Design review of a minibinder against a Pseudomonas LexA repressor DNA-binding domain-containing protein

The target is a LexA repressor DNA-binding domain-containing protein from Pseudomonas.

Target sequence: MPASKKPSKPQLETLEHIRQYIAKHGYSPTLADLAELAGVRQNCIAERLGALVKLNLITKTPSIPRSIRPVEHADDSAG

Starting binder: PSSVYDKIDKAIKVLEKSPSKDYRKLGKAYKKMLKKARKKGLSDDEAMDDFFNLANQQGDSDDAAWILIMVIYAD

Modelled complex:
């Protein structure tokens, strides 16, 4: 498989922030929450989130607030 | 020319042709902000900051911001 499907270091950091936020709060962060956590502007987070969506590492439900979720391996152990 | 400005313009055109009245209204708001950003000569980062600030002012800022993400960065 081509190596072009790997996220960059900043993209991995954003993914980890999403996981940690959900673990701590019980709900997903917004874009503004992630920008505050990383200490960067929202457009930096938006770029990272767009890349994570293209890599199928996160999902977002349209029109539902706080619906960013990591793609997890929760369904790989159905057996 | 800036690739961010071209992508934002493309996103505005998609939004303005949406069957959703809310998306068409959002496209018009982004069009005004893009015109202002071009006149000021804002950098890609500064222009995107202004668009995210506008999205935050729309009441459902998460959804408005995600339209930009999907059109600009995920497409």
């Amino acid at each position: 498989m081509p190596a072009s499907k790997k996220p960059s270091k900043p993209q991995l950091e954003t993914l980890e922030h999403i996981r940690q936020y959900i673990a701590k709060h019980g709900y997903s962060p917004t874009l503004a929450d992630l920008a505050e956590l990383a200490g960067v502007r929202q457009n930096c987070i938006a770029e990272r989130l767009g890349a994570l969506v293209k890599l199928n590492l996160i999902t977002k439900t349209p029109s539902i607030p706080r619906s960013i979720r990591p793609v997890e391996h929760a369904d790989d152990s159905a057996g | 020319p800036s690739s961010v400005y071209d992508k934002i313009d493309k996103a505005i055109k998609v939004l303005e042709k949406s069957p959703s009245k809310d998306y068409r209204k959002l496209g018009k708001a982004y069009k005004k902000m893009l015109k202002k950003a071009r006149k000021k000569g804002l950098s890609d980062d500064e222009a995107m900051d202004d668009f995210f600030n506008l999205a935050n002012q729309q009441g459902d800022s998460d959804d408005a911001a995600w339209i930009l993400i999907m059109v600009i960065y995920a497409d």

All structures and binding outcomes described here come from computational prediction, and none has been measured.

The first candidate, containing valine in place of Ala74, is predicted to bind the target far more tightly. In the binder's fourth helix, both residues rest against target Gly50 and Val53, and the larger valine plausibly fills the space over the glycine better. Although binder Asp45 loses its salt bridge to target Arg41, this becomes the running best.

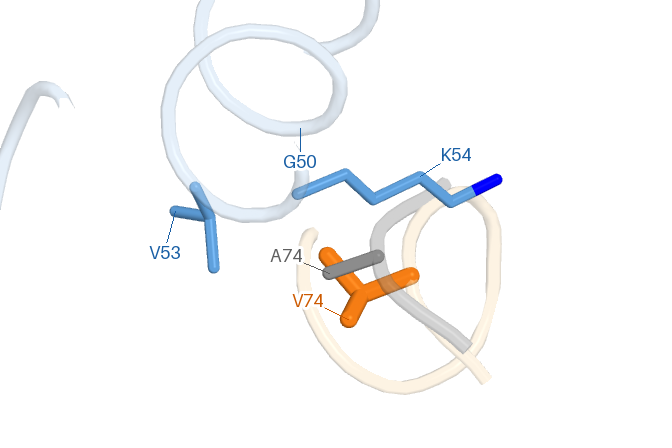
Valine (orange) in place of Ala74 (gray), with target Gly50, Val53 and Lys54 (blue). Dashes in these pictures mark polar contacts in a single prediction; the text counts only contacts that most of the models share.

With tyrosine in place of Asp63 and arginine in place of both Tyr73 and Val74, predicted affinity falls sharply from the running best. No reliable complex emerges. The arginines replace side chains lying against target Ala46, Gly50 and Val53, a surface probably unsuited to charge, but no mutation can be singled out.

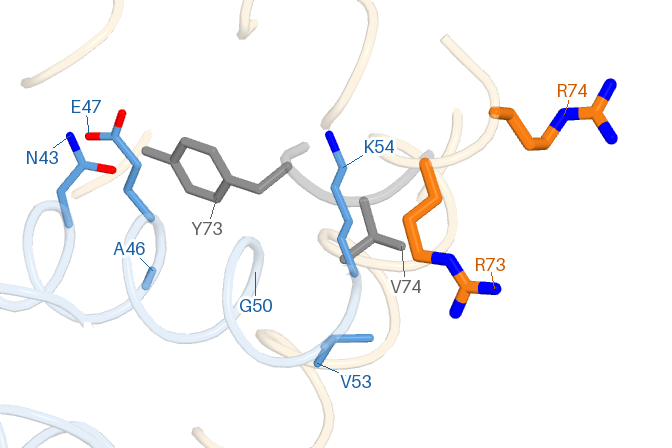
Arginine in place of Tyr73 and Val74, overlaid on the earlier pose, with target Ala46, Glu47, Gly50 and Val53.

When glutamate is put in place of Tyr23, tyrosine in place of Phe52 and proline in place of Asp63, binding is expected to weaken greatly. The binder's placement becomes uncertain. Proline may disturb the fourth helix, or the new hydroxyl may fit poorly where Phe52 meets target Leu31, Asn43 and Ala46.

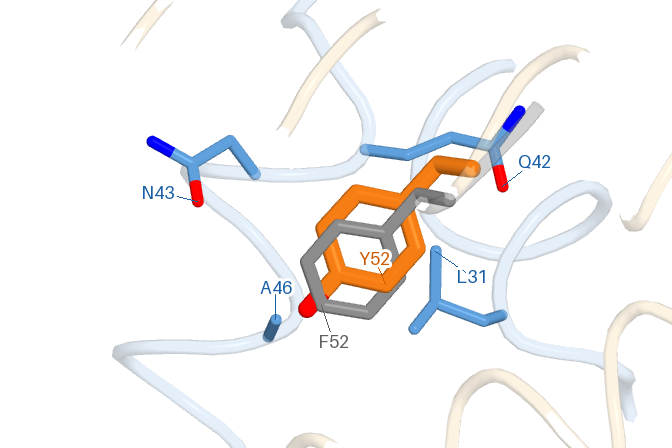
Tyrosine in place of Phe52, with target Leu31, Gln42, Asn43 and Ala46.

Swap in aspartate in place of Glu46 and the design ends up a weaker predicted binder. Neither side chain at this third-helix position keeps steady contact with the target, so the contacts do not explain the loss.

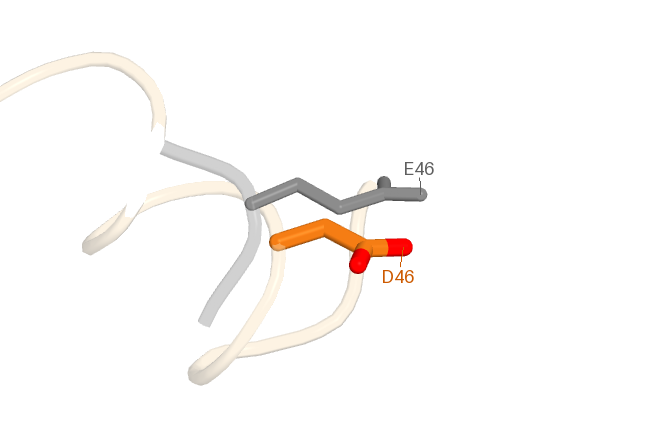
Aspartate in place of Glu46, with no target residue close enough to draw.

In the candidate with histidine in place of Asp63, arginine in place of Ala65 and arginine in place of Tyr73, the modelled interaction is much weaker, with no dependable pose. Tyr73 had hydrogen-bonded to target Asn43 and lain across Ala46 and Glu47. Losing that ring may matter, as may introducing a long charged side chain near target Leu31.

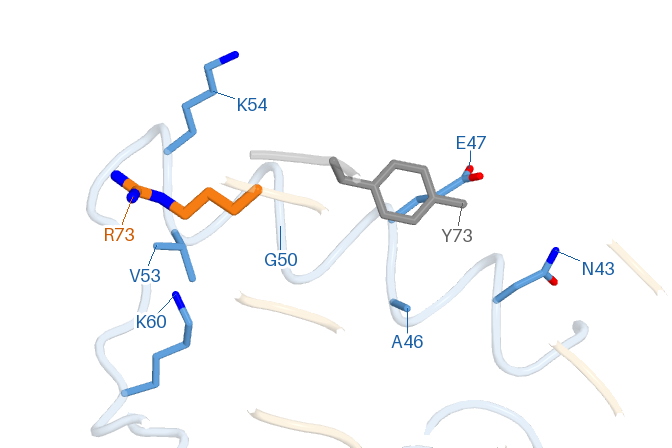
Arginine in place of Tyr73, with target Asn43, Ala46, Glu47 and Lys54.

The sequence containing leucine in place of Phe52 is predicted to bind more loosely. Leucine still reaches target Leu31, Asn43 and Ala46 from the third helix, and adds Gln42. With no partner lost, the likely difference is fit, a flat ring covering this patch better than a branched chain.

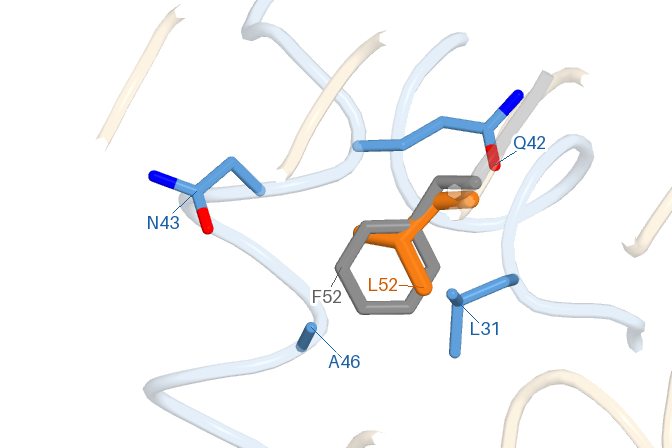
Leucine in place of Phe52, with target Leu31, Gln42, Asn43 and Ala46.

With glutamine in place of Asp49, computed affinity decreases relative to the running best. The third-helix aspartate forms a salt bridge with target Arg41, whereas neutral glutamine only leans against it, which suggests that the charge matters.

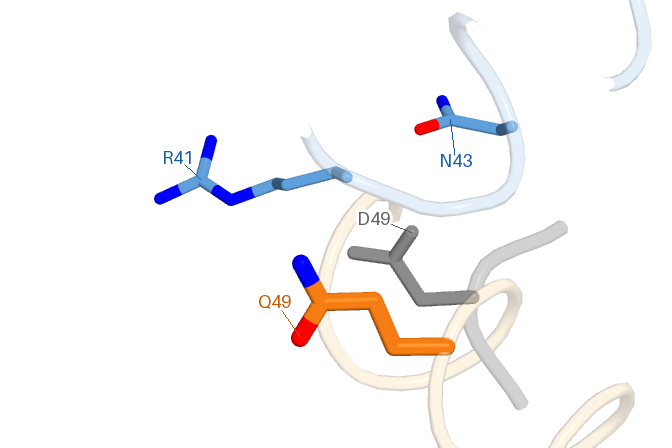
Glutamine in place of Asp49, with target Arg41 and Asn43.

When histidine is put in place of Asn56, the hold on the target is expected to weaken. This third-helix position trades a hydrogen bond to target Gln42 for contact with Ala32, apparently a poor exchange.

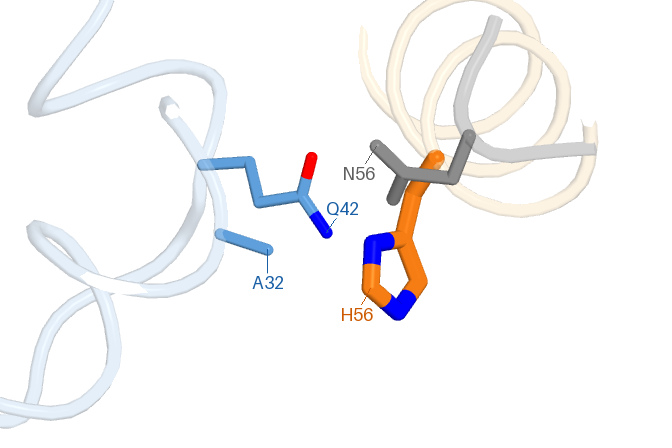
Histidine in place of Asn56, with target Ala32 and Gln42.

Put leucine in place of Ser2, valine in place of Met48 and asparagine in place of Asp63, and predicted binding ends up far weaker, with no settled pose. Ser2, in a loop, had no steady partner, while Met48 touched target Asn43 and Asp63 paired with target Lys60. Valine is shorter than methionine and less suited to a helix, but its effect is not isolated.

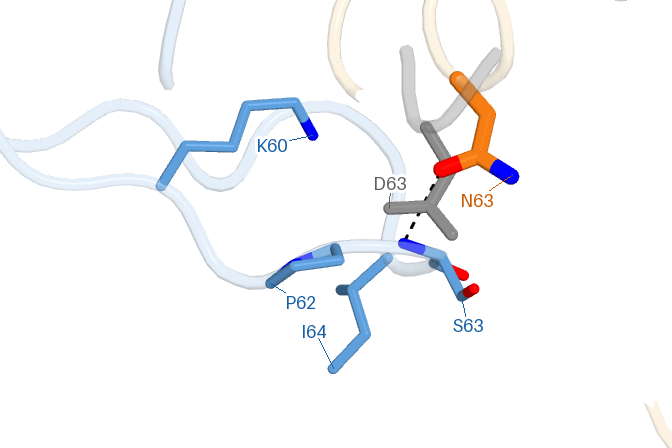
Asparagine in place of Asp63, with target Lys60, Pro62, Ser63 and Ile64.

In the candidate with leucine in place of Asp22, valine in place of Met48 and asparagine in place of Asp63, the predicted interaction is greatly weakened. The pose is again unreliable. Asp22 had no lasting target contact, so suspicion falls on the mutations shared with the previous candidate.

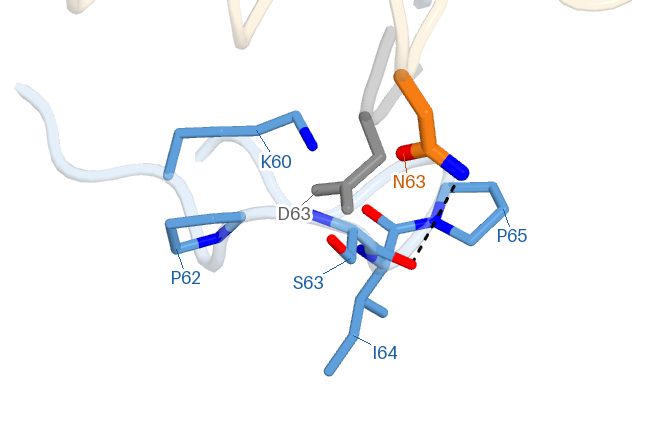
Asparagine in place of Asp63, with target Lys60, Ser63 and Pro65.

The sequence containing glutamine in place of both Asp45 and Asp60, plus tryptophan in place of Asp62, is predicted to bind far more loosely. It cannot be placed with confidence. Asp62, in the fourth helix, had a salt bridge to target Lys60 and a hydrogen bond to the backbone of target Arg66. Tryptophan cannot mimic that carboxylate, though removing the other acids may also contribute.

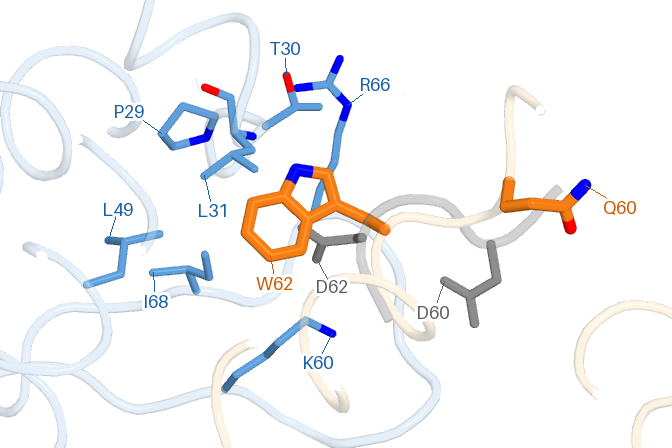
Tryptophan in place of Asp62 and glutamine in place of Asp60, with target Thr30, Leu31, Lys60 and Arg66.

With tyrosine in place of Trp66, modelled affinity drops steeply from the running best, and no trustworthy pose remains. The fourth-helix tryptophan nestles among target Val53, Ile58, Lys60 and Ile68. Tyrosine's smaller ring and polar tip probably cannot fill this largely hydrophobic site, pointing to Trp66 as an anchor.

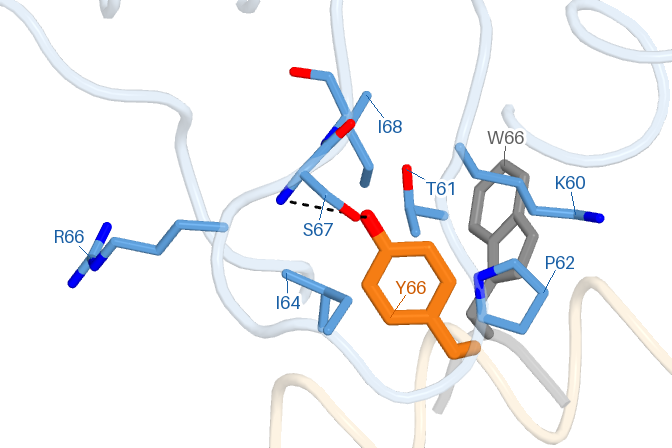
Tyrosine in place of Trp66, with target Lys60, Ile64 and Ile68.

When tyrosine is put in place of both Met48 and Asp49, with glycine in place of Asp60, binding is expected to weaken severely. The complex is poorly defined. Possible causes include losing the charge pair with target Arg41, crowding target Asn43 and loosening the binder's loop with glycine.

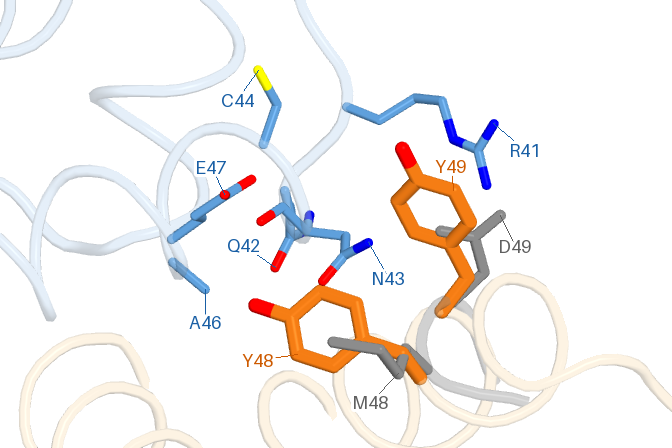
Tyrosine in place of Met48 and Asp49, overlaid on the earlier pose, with target Arg41, Asn43 and Glu47.

Swap in leucine in place of Tyr23, threonine in place of Asp49 and phenylalanine in place of Asp62, and the result is a much weaker predicted binder. Leucine, in the second helix, drops a hydrogen bond to target Ser63, and threonine only grazes target Arg41. Phenylalanine settles against target Thr30, Leu31, Lys60 and Ile68 but gives up Asp62's polar links. The new packing, even with binder Asp45 pairing with Arg41 again, seems not to repay these losses.

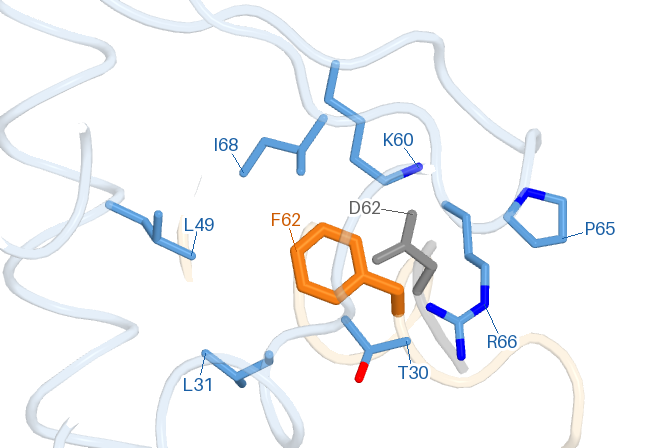
Phenylalanine in place of Asp62, with target Thr30, Leu31, Lys60 and Ile68.

In the candidate with isoleucine in place of Met70, the computed interaction is weakened. Methionine extends from the fourth helix to target Val53, while isoleucine makes no stable contact, presumably for lack of reach.

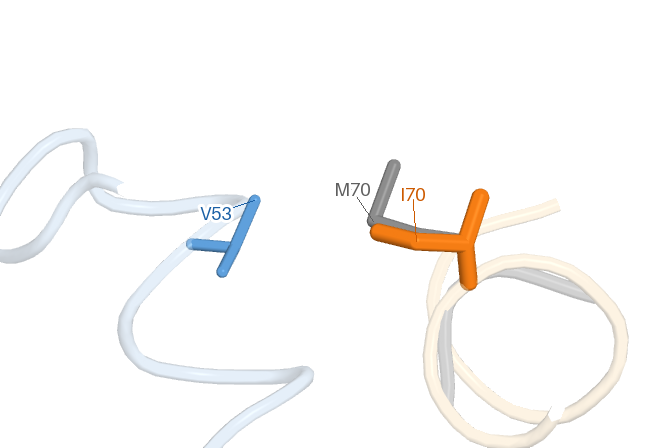
Isoleucine in place of Met70, with target Val53.

The sequence containing leucine in place of Asn56, tyrosine in place of Asp62 and isoleucine in place of Met70 is predicted to bind much more loosely, without a credible pose. It removes the polar partners of target Gln42 and Lys60 and includes a mutation already unfavorable alone, so the costs may add up.

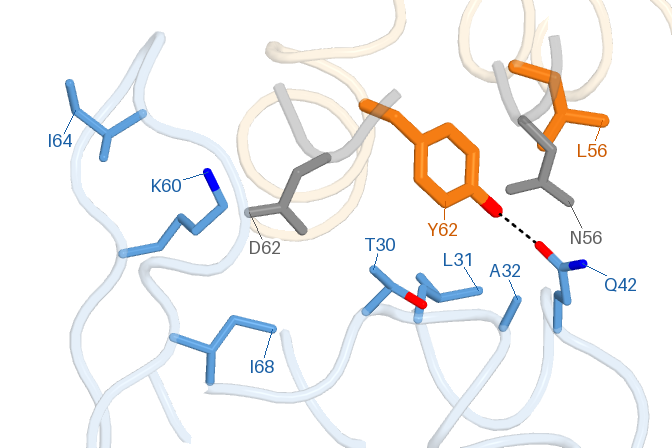
Tyrosine in place of Asp62 and leucine in place of Asn56, with target Leu31, Ala32, Gln42 and Lys60.

With aspartate in place of Glu46, lysine in place of Gln57 and asparagine in place of Asp63, predicted affinity increases over the running best. Asp46 now forms a salt bridge with target Arg41, and Lys57, like the glutamine, has no steady target partner. Asn63 loses the salt bridge to target Lys60 but keeps the hydrogen bond to the backbone of target Ser63. Binder Asp49 and Asn53 gain hydrogen bonds to the target's Asn43 backbone and Gln42, respectively.

Since Asp46 alone was unfavorable, the credit goes to the combination, which is carried forward as the running best. Its tolerance of Asn63 also makes valine in place of Met48 the likelier problem in the candidates that had both.

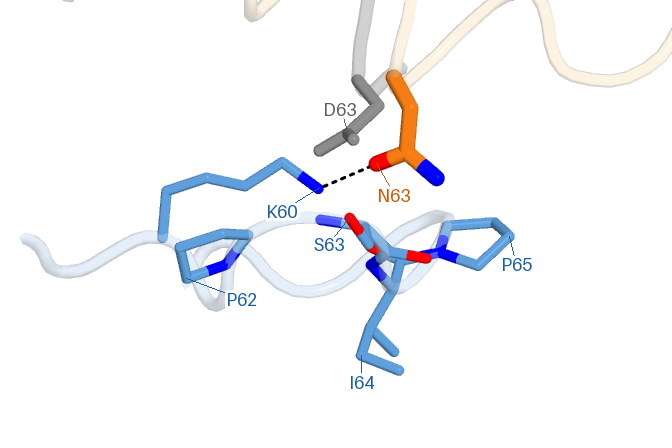
Asparagine in place of Asp63, with target Lys60, Ser63, Ile64 and Pro65.

When aspartate is put in place of Asn56, binding is expected to weaken greatly. The hydrogen bond to target Gln42 disappears, aspartate merely brushes target Ala32, and binder Asp49 loses its bond to the target's Asn43 backbone. Together with the histidine result, this suggests that the site prefers a small neutral amide.

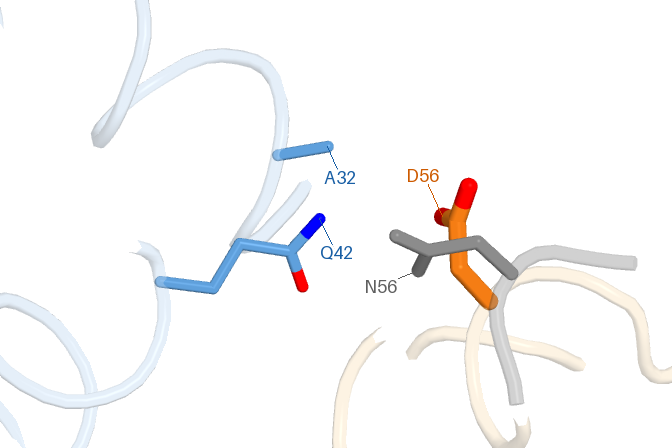
Aspartate in place of Asn56, with target Ala32 and Gln42.

The best design overall carries Asp46, Lys57, Asn63 and Val74. Its interface is confidently modelled, and it is predicted to bind far better than the start.

Final binder: PSSVYDKIDKAIKVLEKSPSKDYRKLGKAYKKMLKKARKKGLSDDDAMDDFFNLANKQGDSDNAAWILIMVIYVD

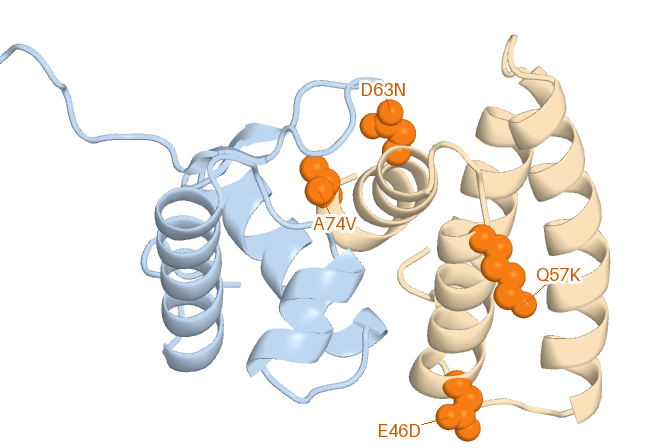
The final complex, with the target pale blue, the binder pale orange and side chains that differ from the start as orange spheres.

The predictions favor a binder that presents its third and fourth helices, with nonpolar side chains closely matched to the target. They favor tryptophan at 66 against target Val53, Lys60 and Ile68, phenylalanine at 52 against target Leu31 and Ala46, valine at 74 over target Gly50, and a long methionine at 70. Around these, they favor an acid at 49 facing target Arg41 and asparagine at 56 facing target Gln42. Binder Met48, Asp62 and Tyr73 also look worth keeping, though they changed only alongside other mutations, while position 63 can do without its charge in at least one combination. The predictions argue against shrinking the aromatic anchors, neutralizing position 49, putting an acid at 56, and, less certainly, placing arginine at 73 or 74 or an aromatic ring at 62.